# Residue replacements in a nanobody against a DUF3887 domain-containing protein

The target was a DUF3887 domain-containing protein from Rhodobacterales.

Target sequence: MSRILVFLACTLFPGVLHAEIPLFKTHQDYVDFVDSKVMSRDFIPLIKQLGGDDEYTDAQLKSTNAQLLNVMPFDFTGTELIKNVRLSASFTQEMRVFWNAKSSYVYFYSLLHHREDGVVVLKFNLNTNSDKIFEKF

Starting nanobody (VHH), numbered sequentially: QVQLVESGGGLVRPGGSLRLSCAASGSTISTYYMGWYRQAPGKQRELVARIFSSGGTFYADSVKGRFTISRDNAKNAVYLQMNSLKPEDTAVYYCNAQNSGYYRTDYWGQGTQVTVSS

Here is the predicted structure of the unmutated complex.
């Protein structure tokens, strides 16, 4: 499940603006992060980074992590970008697949804004049912 | 095209160490995911270790804490330091380069034999 939080901030204070939306320095940094976290099934830091620290309570993260590990009991060893749709000059949708020798598959959706200062993840979803990911395109 | 040549394999006793090298040519590897796979007789090829273009790493559970993958982009090379070797590590080890972009393309070396035996 994914959530995107966009905060309009008009304050002169440092603070909430720093936790609005995840920003990666480059697209490769984003891809490396997602691939490494999904392949090792390190779902708590994955969700925290992509959804922001304040989006989920610790209890929600632990419950979601337990459900994901139960459905996916083994690490993933393969990964591939299988769908990339350009919505505009700077917005894309991506679908990555992960698999292992036990024939387990998981699919990862993202909506990305490619800015001058980095890549913003606007939306993400992780699901073992590929139809749930394909329908987001 | 990327060409990959492995070296550093050999015969070693249990508990010993080896360092595998993978020399790349034809293209720079700085944007590639680099990896080591292994294939023992009668088994499918399996991922052992991967190093992402940003430097992050992934290890199979069977080698965590014993093997270390590294890359030297200036030398266009990737290494696998294998410590505390066990008989079950016996295999042909293959270097792999893959892009992380649209339309995955893999490049493979010819492999180097590692034998761990008394």
């Amino acid at each position: 499940m994914s959530r995107i939080l966009v905060f309009l901030a008009c304050t002169l204070f440092p603070g909430v603006l720093h936790a609005e939306i995840p920003l990666f320095k480059t697209h490769q940094d984003y891809v490396d992060f997602v691939d490494s976290k999904v392949m090792s099934r390190d779902f708590i830091p994955l969700i925290k980074q992509l959804g922001g620290d304040d989006e989920y309570t610790d209890a929600q993260l632990k419950s979601t992590n337990a459900q994901l590990l139960n459905v996916m009991p083994f690490d993933f060893t393969g990964t591939e970008l299988i769908k990339n749709v350009r919505l505009s000059a700077s917005f894309t949708q991506e679908m990555r697949v992960f698999w292992n020798a036990k024939s387990s598959y998981v699919y990862f959706y993202s909506l990305l804004h490619h800015r001058e200062d980095g890549v913003v993840v606007l939306k993400f979803n992780l699901n073992t049912n590929s139809d749930k990911i394909f329908e987001k395109f | 095209q990327v060409q990959l040549v492995e070296s550093g394999g050999g015969l070693v006793r249990p508990g010993g160490s080896l360092r595998l090298s993978c020399a790349a040519s034809g293209s720079t590897i700085s944007t590639y995911y680099m990896g080591w796979y292994r294939q023992a007789p009668g088994k499918q090829r399996e991922l052992v270790a991967r190093i992402f273009s940003s430097g992050g790493t992934f290890y199979a559970d069977s080698v965590k804490g014993r093997f270390t993958i590294s890359r030297d982009n200036a030398k266009n090379a990737v290494y696998l330091q294998m410590n505390s070797l066990k008989p079950e590590d016996t295999a042909v080890y293959y270097c792999n380069a893959q892009n992380s972009g649209y339309y995955r393309t893999d490049y493979w070396g010819q492999g180097t034999q590692v034998t761990v035996s008394s």

All structures and outcomes here were computed, and none came from a binding measurement.

## Trial 1: Ser53→Pro + Ser100→Asp

Once Ser53→Pro + Ser100→Asp was made, the binder was predicted to grip the target more loosely than the starting design, which remained the reference (the best design so far). The replacements constrained the CDR2 backbone and added negative charge to CDR3. Neither design could be placed reliably on the target, so contacts offered no explanation.

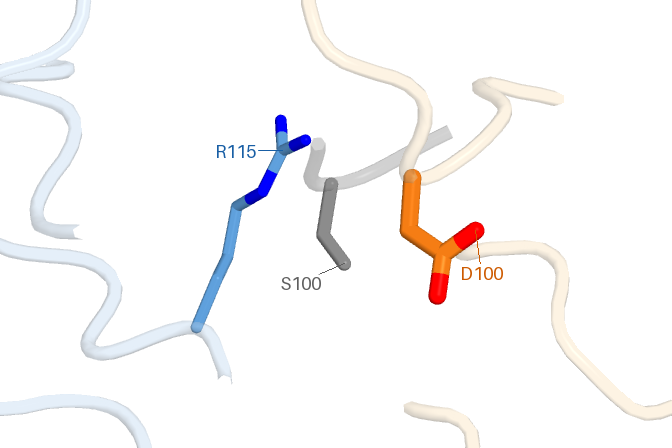
Ser100→Asp and target Arg115, with the old binder overlaid on the new pose (old side chain gray, new orange, target residues blue). Throughout, dashed lines are the polar contacts of just the one model drawn; some don't hold up in repeat predictions, and the text doesn't count them.

## Trial 2: Phe52→Ser + Phe58→Gly

The computed result of taking on Phe52→Ser + Phe58→Gly was a loss of binding, and the reference was kept. Removing both aromatic rings from CDR2 may have cost useful packing surface, although the binding geometry was too uncertain to show this.

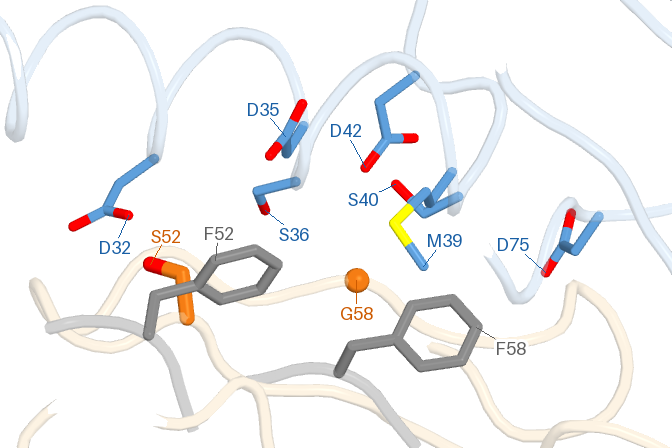
Phe52→Ser + Phe58→Gly, with target residues including Asp32, Asp35, Met39 and Asp75.

## Trial 3: Ser54→Asn + Ser100→Tyr

Modeling suggested that Ser54→Asn + Ser100→Tyr loosened binding relative to the reference, and the pair was dropped. Small hydroxyl side chains gave way to an amide in CDR2 and a bulky ring in CDR3, without producing a well-defined complex.

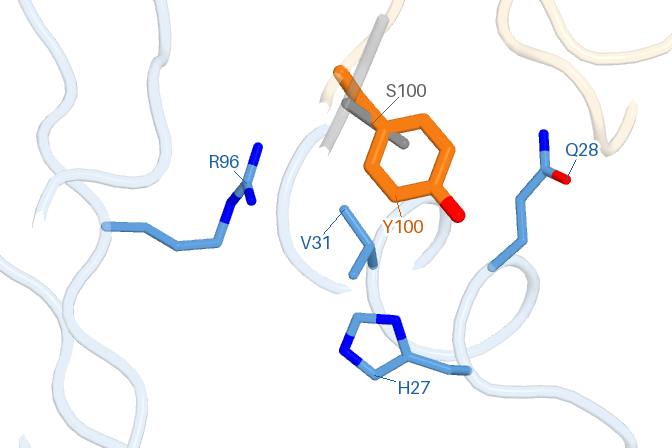
Ser100→Tyr, with target His27, Gln28, Val31 and Arg96.

## Trial 4: Phe52→Tyr + Ser100→Ile

With Phe52→Tyr + Ser100→Ile in place, the binder underperformed the reference in predicted binding, so neither was retained. The CDR2 ring gained a hydroxyl, while the CDR3 residue became hydrophobic. No dependable contacts were available to explain the decline.

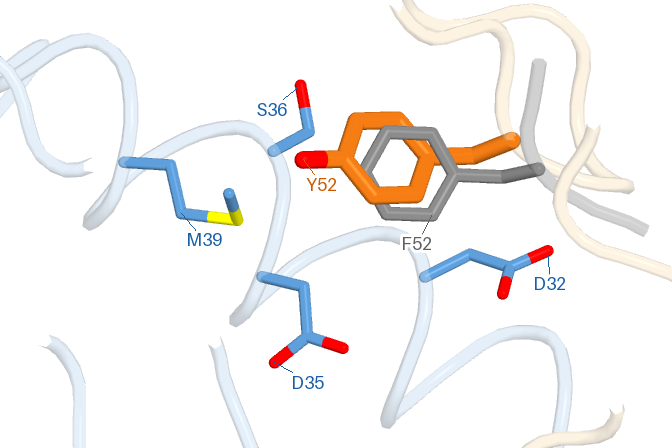
Phe52→Tyr, with target Asp32, Asp35, Ser36 and Met39.

## Trial 5: Phe52→His + Ser53→Asp

For modeled binding, Phe52→His + Ser53→Asp was harmful, and the reference stood. The pair put a smaller, more polar ring beside a new negative charge in CDR2. The binder's placement stayed unresolved, as did the cause of the loss.

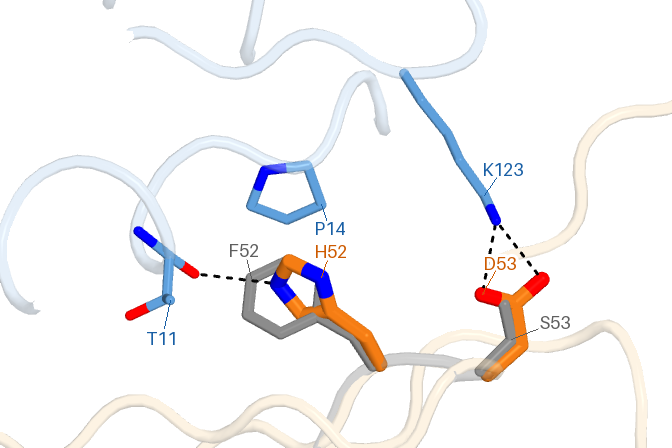
Phe52→His + Ser53→Asp and target Thr11, Pro14 and Lys123, with the old binder overlaid on the new pose.

## Trial 6: Ser54→Asn + Tyr103→Phe

In terms of expected binding, Ser54→Asn + Tyr103→Phe made the binder inferior to the reference and was discarded. The CDR2 amide was paired this time with removal of a hydroxyl from CDR3, again without a trustworthy pose. Asn54 had appeared in two poorer variants, but never alone.

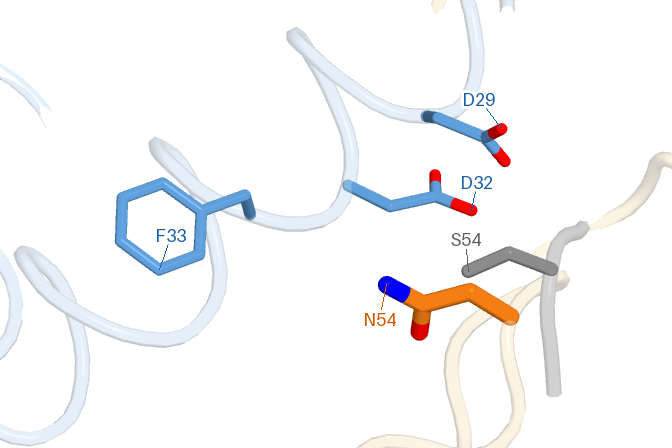
Ser54→Asn, with target Asp29, Asp32 and Phe33.

## Trial 7: Arg50→Tyr + Arg104→Ile

After Arg50→Tyr + Arg104→Ile, the binder was predicted to hold the target less tightly than the reference, still the starting design. CDR2 and CDR3 each lost a positive charge. No credible interface emerged to explain the result, and neither replacement was kept.

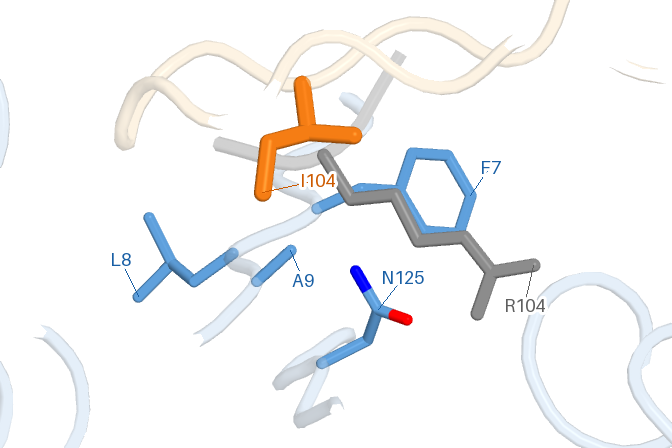
Arg104→Ile and target Phe7, Leu8, Ala9 and Asn125, with the old binder overlaid on the new pose.

## Trial 8: Arg50→Leu + Ser54→Lys

Taking on Arg50→Leu + Ser54→Lys brought a large improvement in predicted binding, and this variant became the reference. The previously uncertain pose was now well defined, with CDR2 against a helical surface of the target. Binder Leu50 rested on target Met39. Binder Lys54 lay against target Asp29 and Asp32, forming a salt bridge with the former and a backbone hydrogen bond with the latter.

Leucine plausibly suited the nonpolar methionine better than a charged arginine did, while lysine complemented the acidic patch. Their contributions could not be separated.

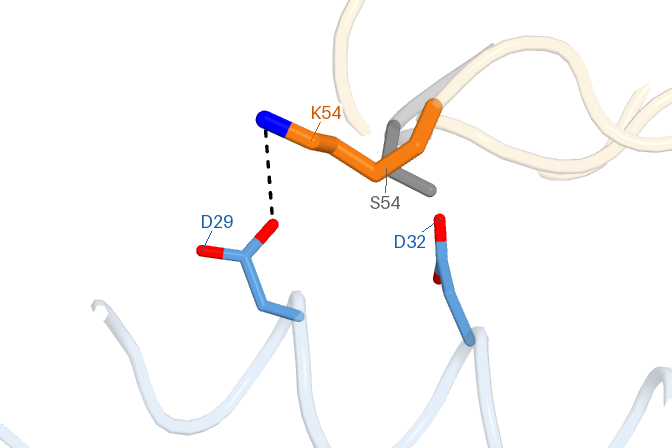
Ser54→Lys, with target Asp29 and Asp32.

## Trial 9: Asn99→Thr + Ser100→Thr

The modeled complex suggested that Asn99→Thr + Ser100→Thr tightened binding, and both CDR3 replacements entered the reference. Binder residue 99 had no persistent target contact before or after. Binder Thr100 kept the serine's hydrogen bond to target Gln28 but lacked its backbone hydrogen bond to target Arg96.

The contacts therefore did not explain the gain. One possibility was that the β-branched threonines restricted the loop to a more suitable shape.

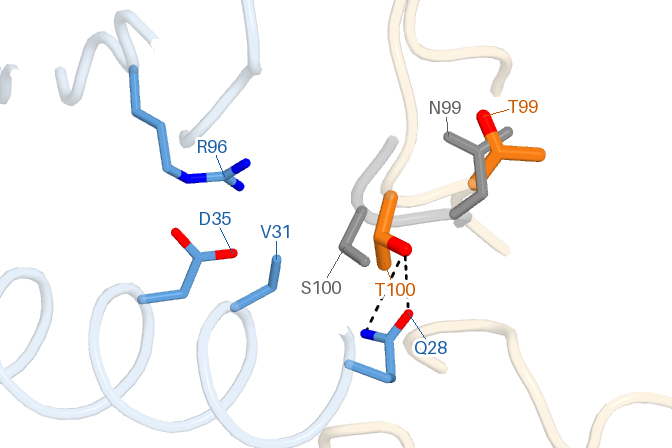
Asn99→Thr + Ser100→Thr, with target Gln28, Val31, Asp35 and Arg96.

## Trial 10: Lys54→Ser + Thr100→Ser

Carrying Lys54→Ser + Thr100→Ser, the binder fell short of the reference in computed binding, so Lys54 and Thr100 stayed. Binder Ser54 touched and hydrogen-bonded to target Asp32 but lost the lysine's salt bridge to Asp29 and its packing against Gln28 and Asp29. Neighboring binder Ser53 also lost side-chain hydrogen bonds to target Gln28 and Asp32.

Binder Ser100 kept its bond to target Gln28 and regained the backbone bond to Arg96. The poorer CDR2 contacts were a likely cause of the decline, although the reversion at position 100 may have contributed.

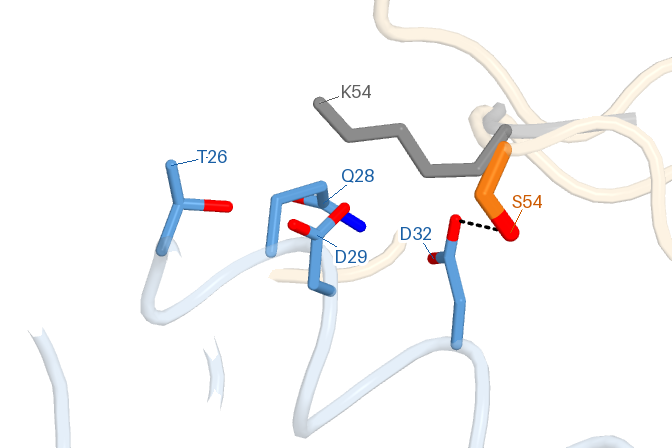
Lys54→Ser, with target Thr26, Gln28, Asp29 and Asp32.

## Trial 11: Ser53→Gln + Phe58→Val

For predicted binding, Ser53→Gln + Phe58→Val was very harmful, leaving the reference unchanged. Binder Gln53 lay against target Gln28 and Asp32 and kept the backbone bond to Asp32, but lost the serine's side-chain hydrogen bonds to both. Binder Phe58, also in CDR2, had spanned target Met39, Ser40, Asp75 and Thr77, whereas valine reached only the first two.

Elsewhere, binder Tyr33 lost its hydrogen bond to target Asp32, Phe52 its packing on that aspartate, and Lys54 its contact with target Gln28. Glutamine may have been too long for this polar network, and valine too short to cover the ring's footprint.

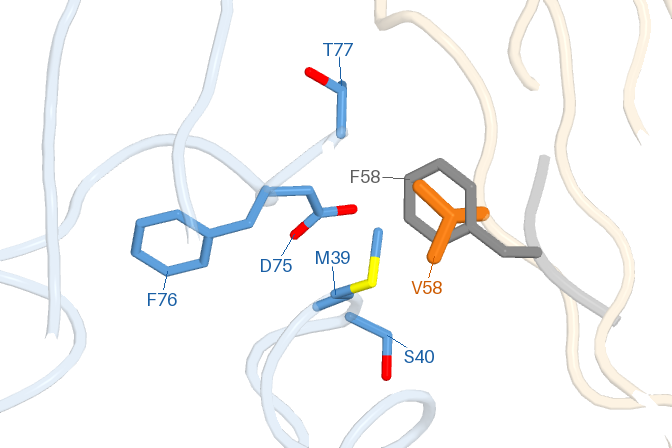
Phe58→Val, with target Met39, Ser40, Asp75, Phe76 and Thr77.

## Trial 12: Phe58→Val + Arg104→Leu

In expected binding, Phe58→Val + Arg104→Leu left the binder far inferior to the reference, and it was rejected. The variant could no longer be positioned reliably. In the reference, Arg104 of CDR3 had hydrogen-bonded to the backbone of target Thr79 and leaned on target Glu80. A leucine side chain could not donate that bond, which may have compounded the removal of the Phe58 ring.

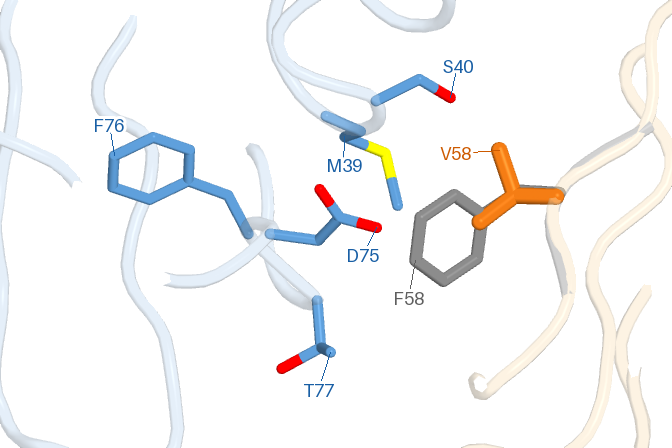
Phe58→Val and target Met39, Ser40, Asp75, Phe76 and Thr77, with the variant overlaid on the earlier pose.

## Trial 13: Phe58→Trp + Tyr102→Asp

Once Phe58→Trp + Tyr102→Asp was introduced, the modeled grip was far looser than that of the reference, which was retained. The pose shifted, and binder Trp58 made no lasting target contact. Tyr102 of CDR3 had covered target strand residues Leu81, Ile82 and Lys83, whereas aspartate only grazed Asn84. Binder Tyr33 and Phe52 again lost their hydrogen bond and packing, respectively, with target Asp32.

Tryptophan may have been too bulky, and aspartate poorly suited to a partly hydrophobic strand. Binder Asp61 no longer sat near the like-charged target Asp75, but any relief was evidently outweighed.

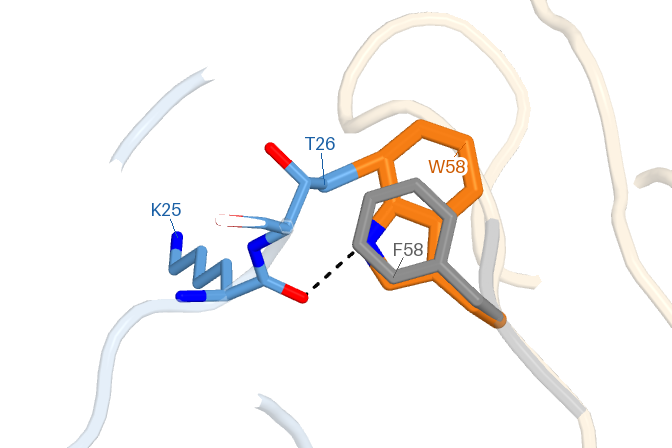
Phe58→Trp and target Lys25 and Thr26, with the old binder overlaid on the new pose.

## Trial 14: Ser53→Thr + Tyr103→Lys

The predicted result of adopting Ser53→Thr + Tyr103→Lys was improved binding, making this variant the reference. Binder Thr53 kept both side-chain and backbone hydrogen bonds to target Asp32, and packed against Gln28 instead of bonding to it. Binder Tyr103 had only brushed target Glu80 and Leu81, whereas Lys103 formed a backbone-to-backbone hydrogen bond with Leu81. Binder Arg104 gained a backbone bond to target Glu80, while Lys54 lost packing against target Asp29 but kept the salt bridge.

The gain may have reflected closer pairing of CDR3 with the target strand, threonine's added methyl group, or both.

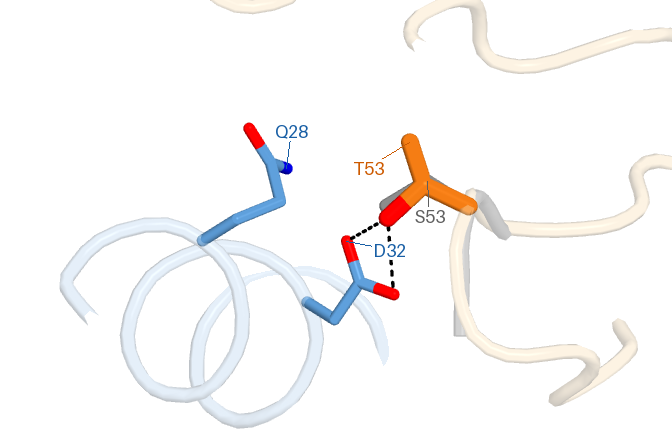
Ser53→Thr, with target Gln28 and Asp32.

## Trial 15: Tyr33→His + Gln98→Asn

Modeling indicated that Tyr33→His + Gln98→Asn greatly loosened binding relative to the reference, and neither was carried forward. No reliable pose remained. Tyr33 of CDR1 had hydrogen-bonded to target Asp32 and Asp35 and packed against the latter, while Gln98 of CDR3 had made only marginal contact with target Thr79. The shorter histidine probably could not bridge both carboxylates, though an effect of Asn98 on loop shape was not excluded.

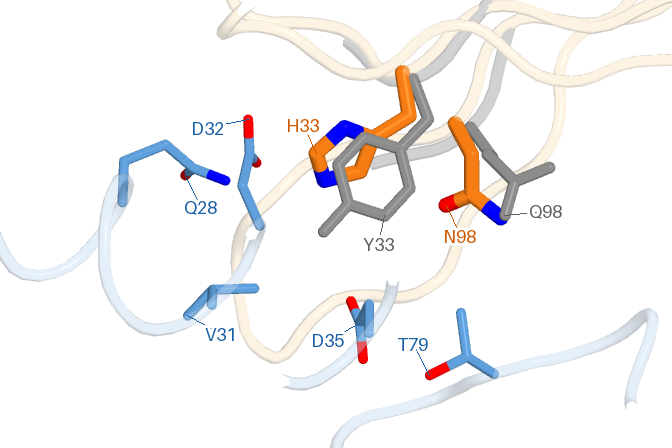
Tyr33→His + Gln98→Asn and target Gln28, Val31, Asp32, Asp35 and Thr79, with the variant overlaid on the earlier pose.

## Final design and what the predictions favored

The best design, from trial 14, combined Arg50→Leu + Ser53→Thr + Ser54→Lys + Asn99→Thr + Ser100→Thr + Tyr103→Lys. It had a confidently modeled interface and far better predicted binding than the start.

Final sequence: QVQLVESGGGLVRPGGSLRLSCAASGSTISTYYMGWYRQAPGKQRELVALIFTKGGTFYADSVKGRFTISRDNAKNAVYLQMNSLKPEDTAVYYCNAQTTGYKRTDYWGQGTQVTVSS

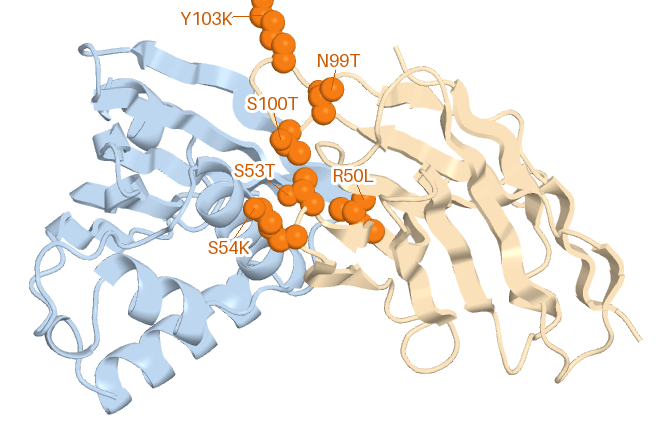
The final complex, with the target pale blue, the binder pale orange and side chains differing from the start as orange spheres.

Against the target's acidic helical surface, the predictions favored hydrogen-bond donors and positive charge: binder Tyr33 for Asp32 and Asp35, Lys54 for Asp29, and compact hydroxyl side chains at 53 and 100 for Asp32 and Gln28. Around target Met39 they favored hydrophobic packing from binder Leu50, Phe52 and Phe58. Along target Thr79 to Asn84 they favored an aromatic ring at binder 102, backbone pairing at 103 and arginine at 104. In the framework, which was never varied, Leu47 met target Thr77 and Lys64 formed a salt bridge with target Asp75.

Because every trial paired two replacements, single-position preferences remained inferences. Within that limit, the predictions argued against removing the charge at binder position 54, shortening Tyr33, placing a long side chain at 53, exchanging Phe58 for valine or tryptophan, or presenting aspartate at 102 or leucine at 104 to the target strand.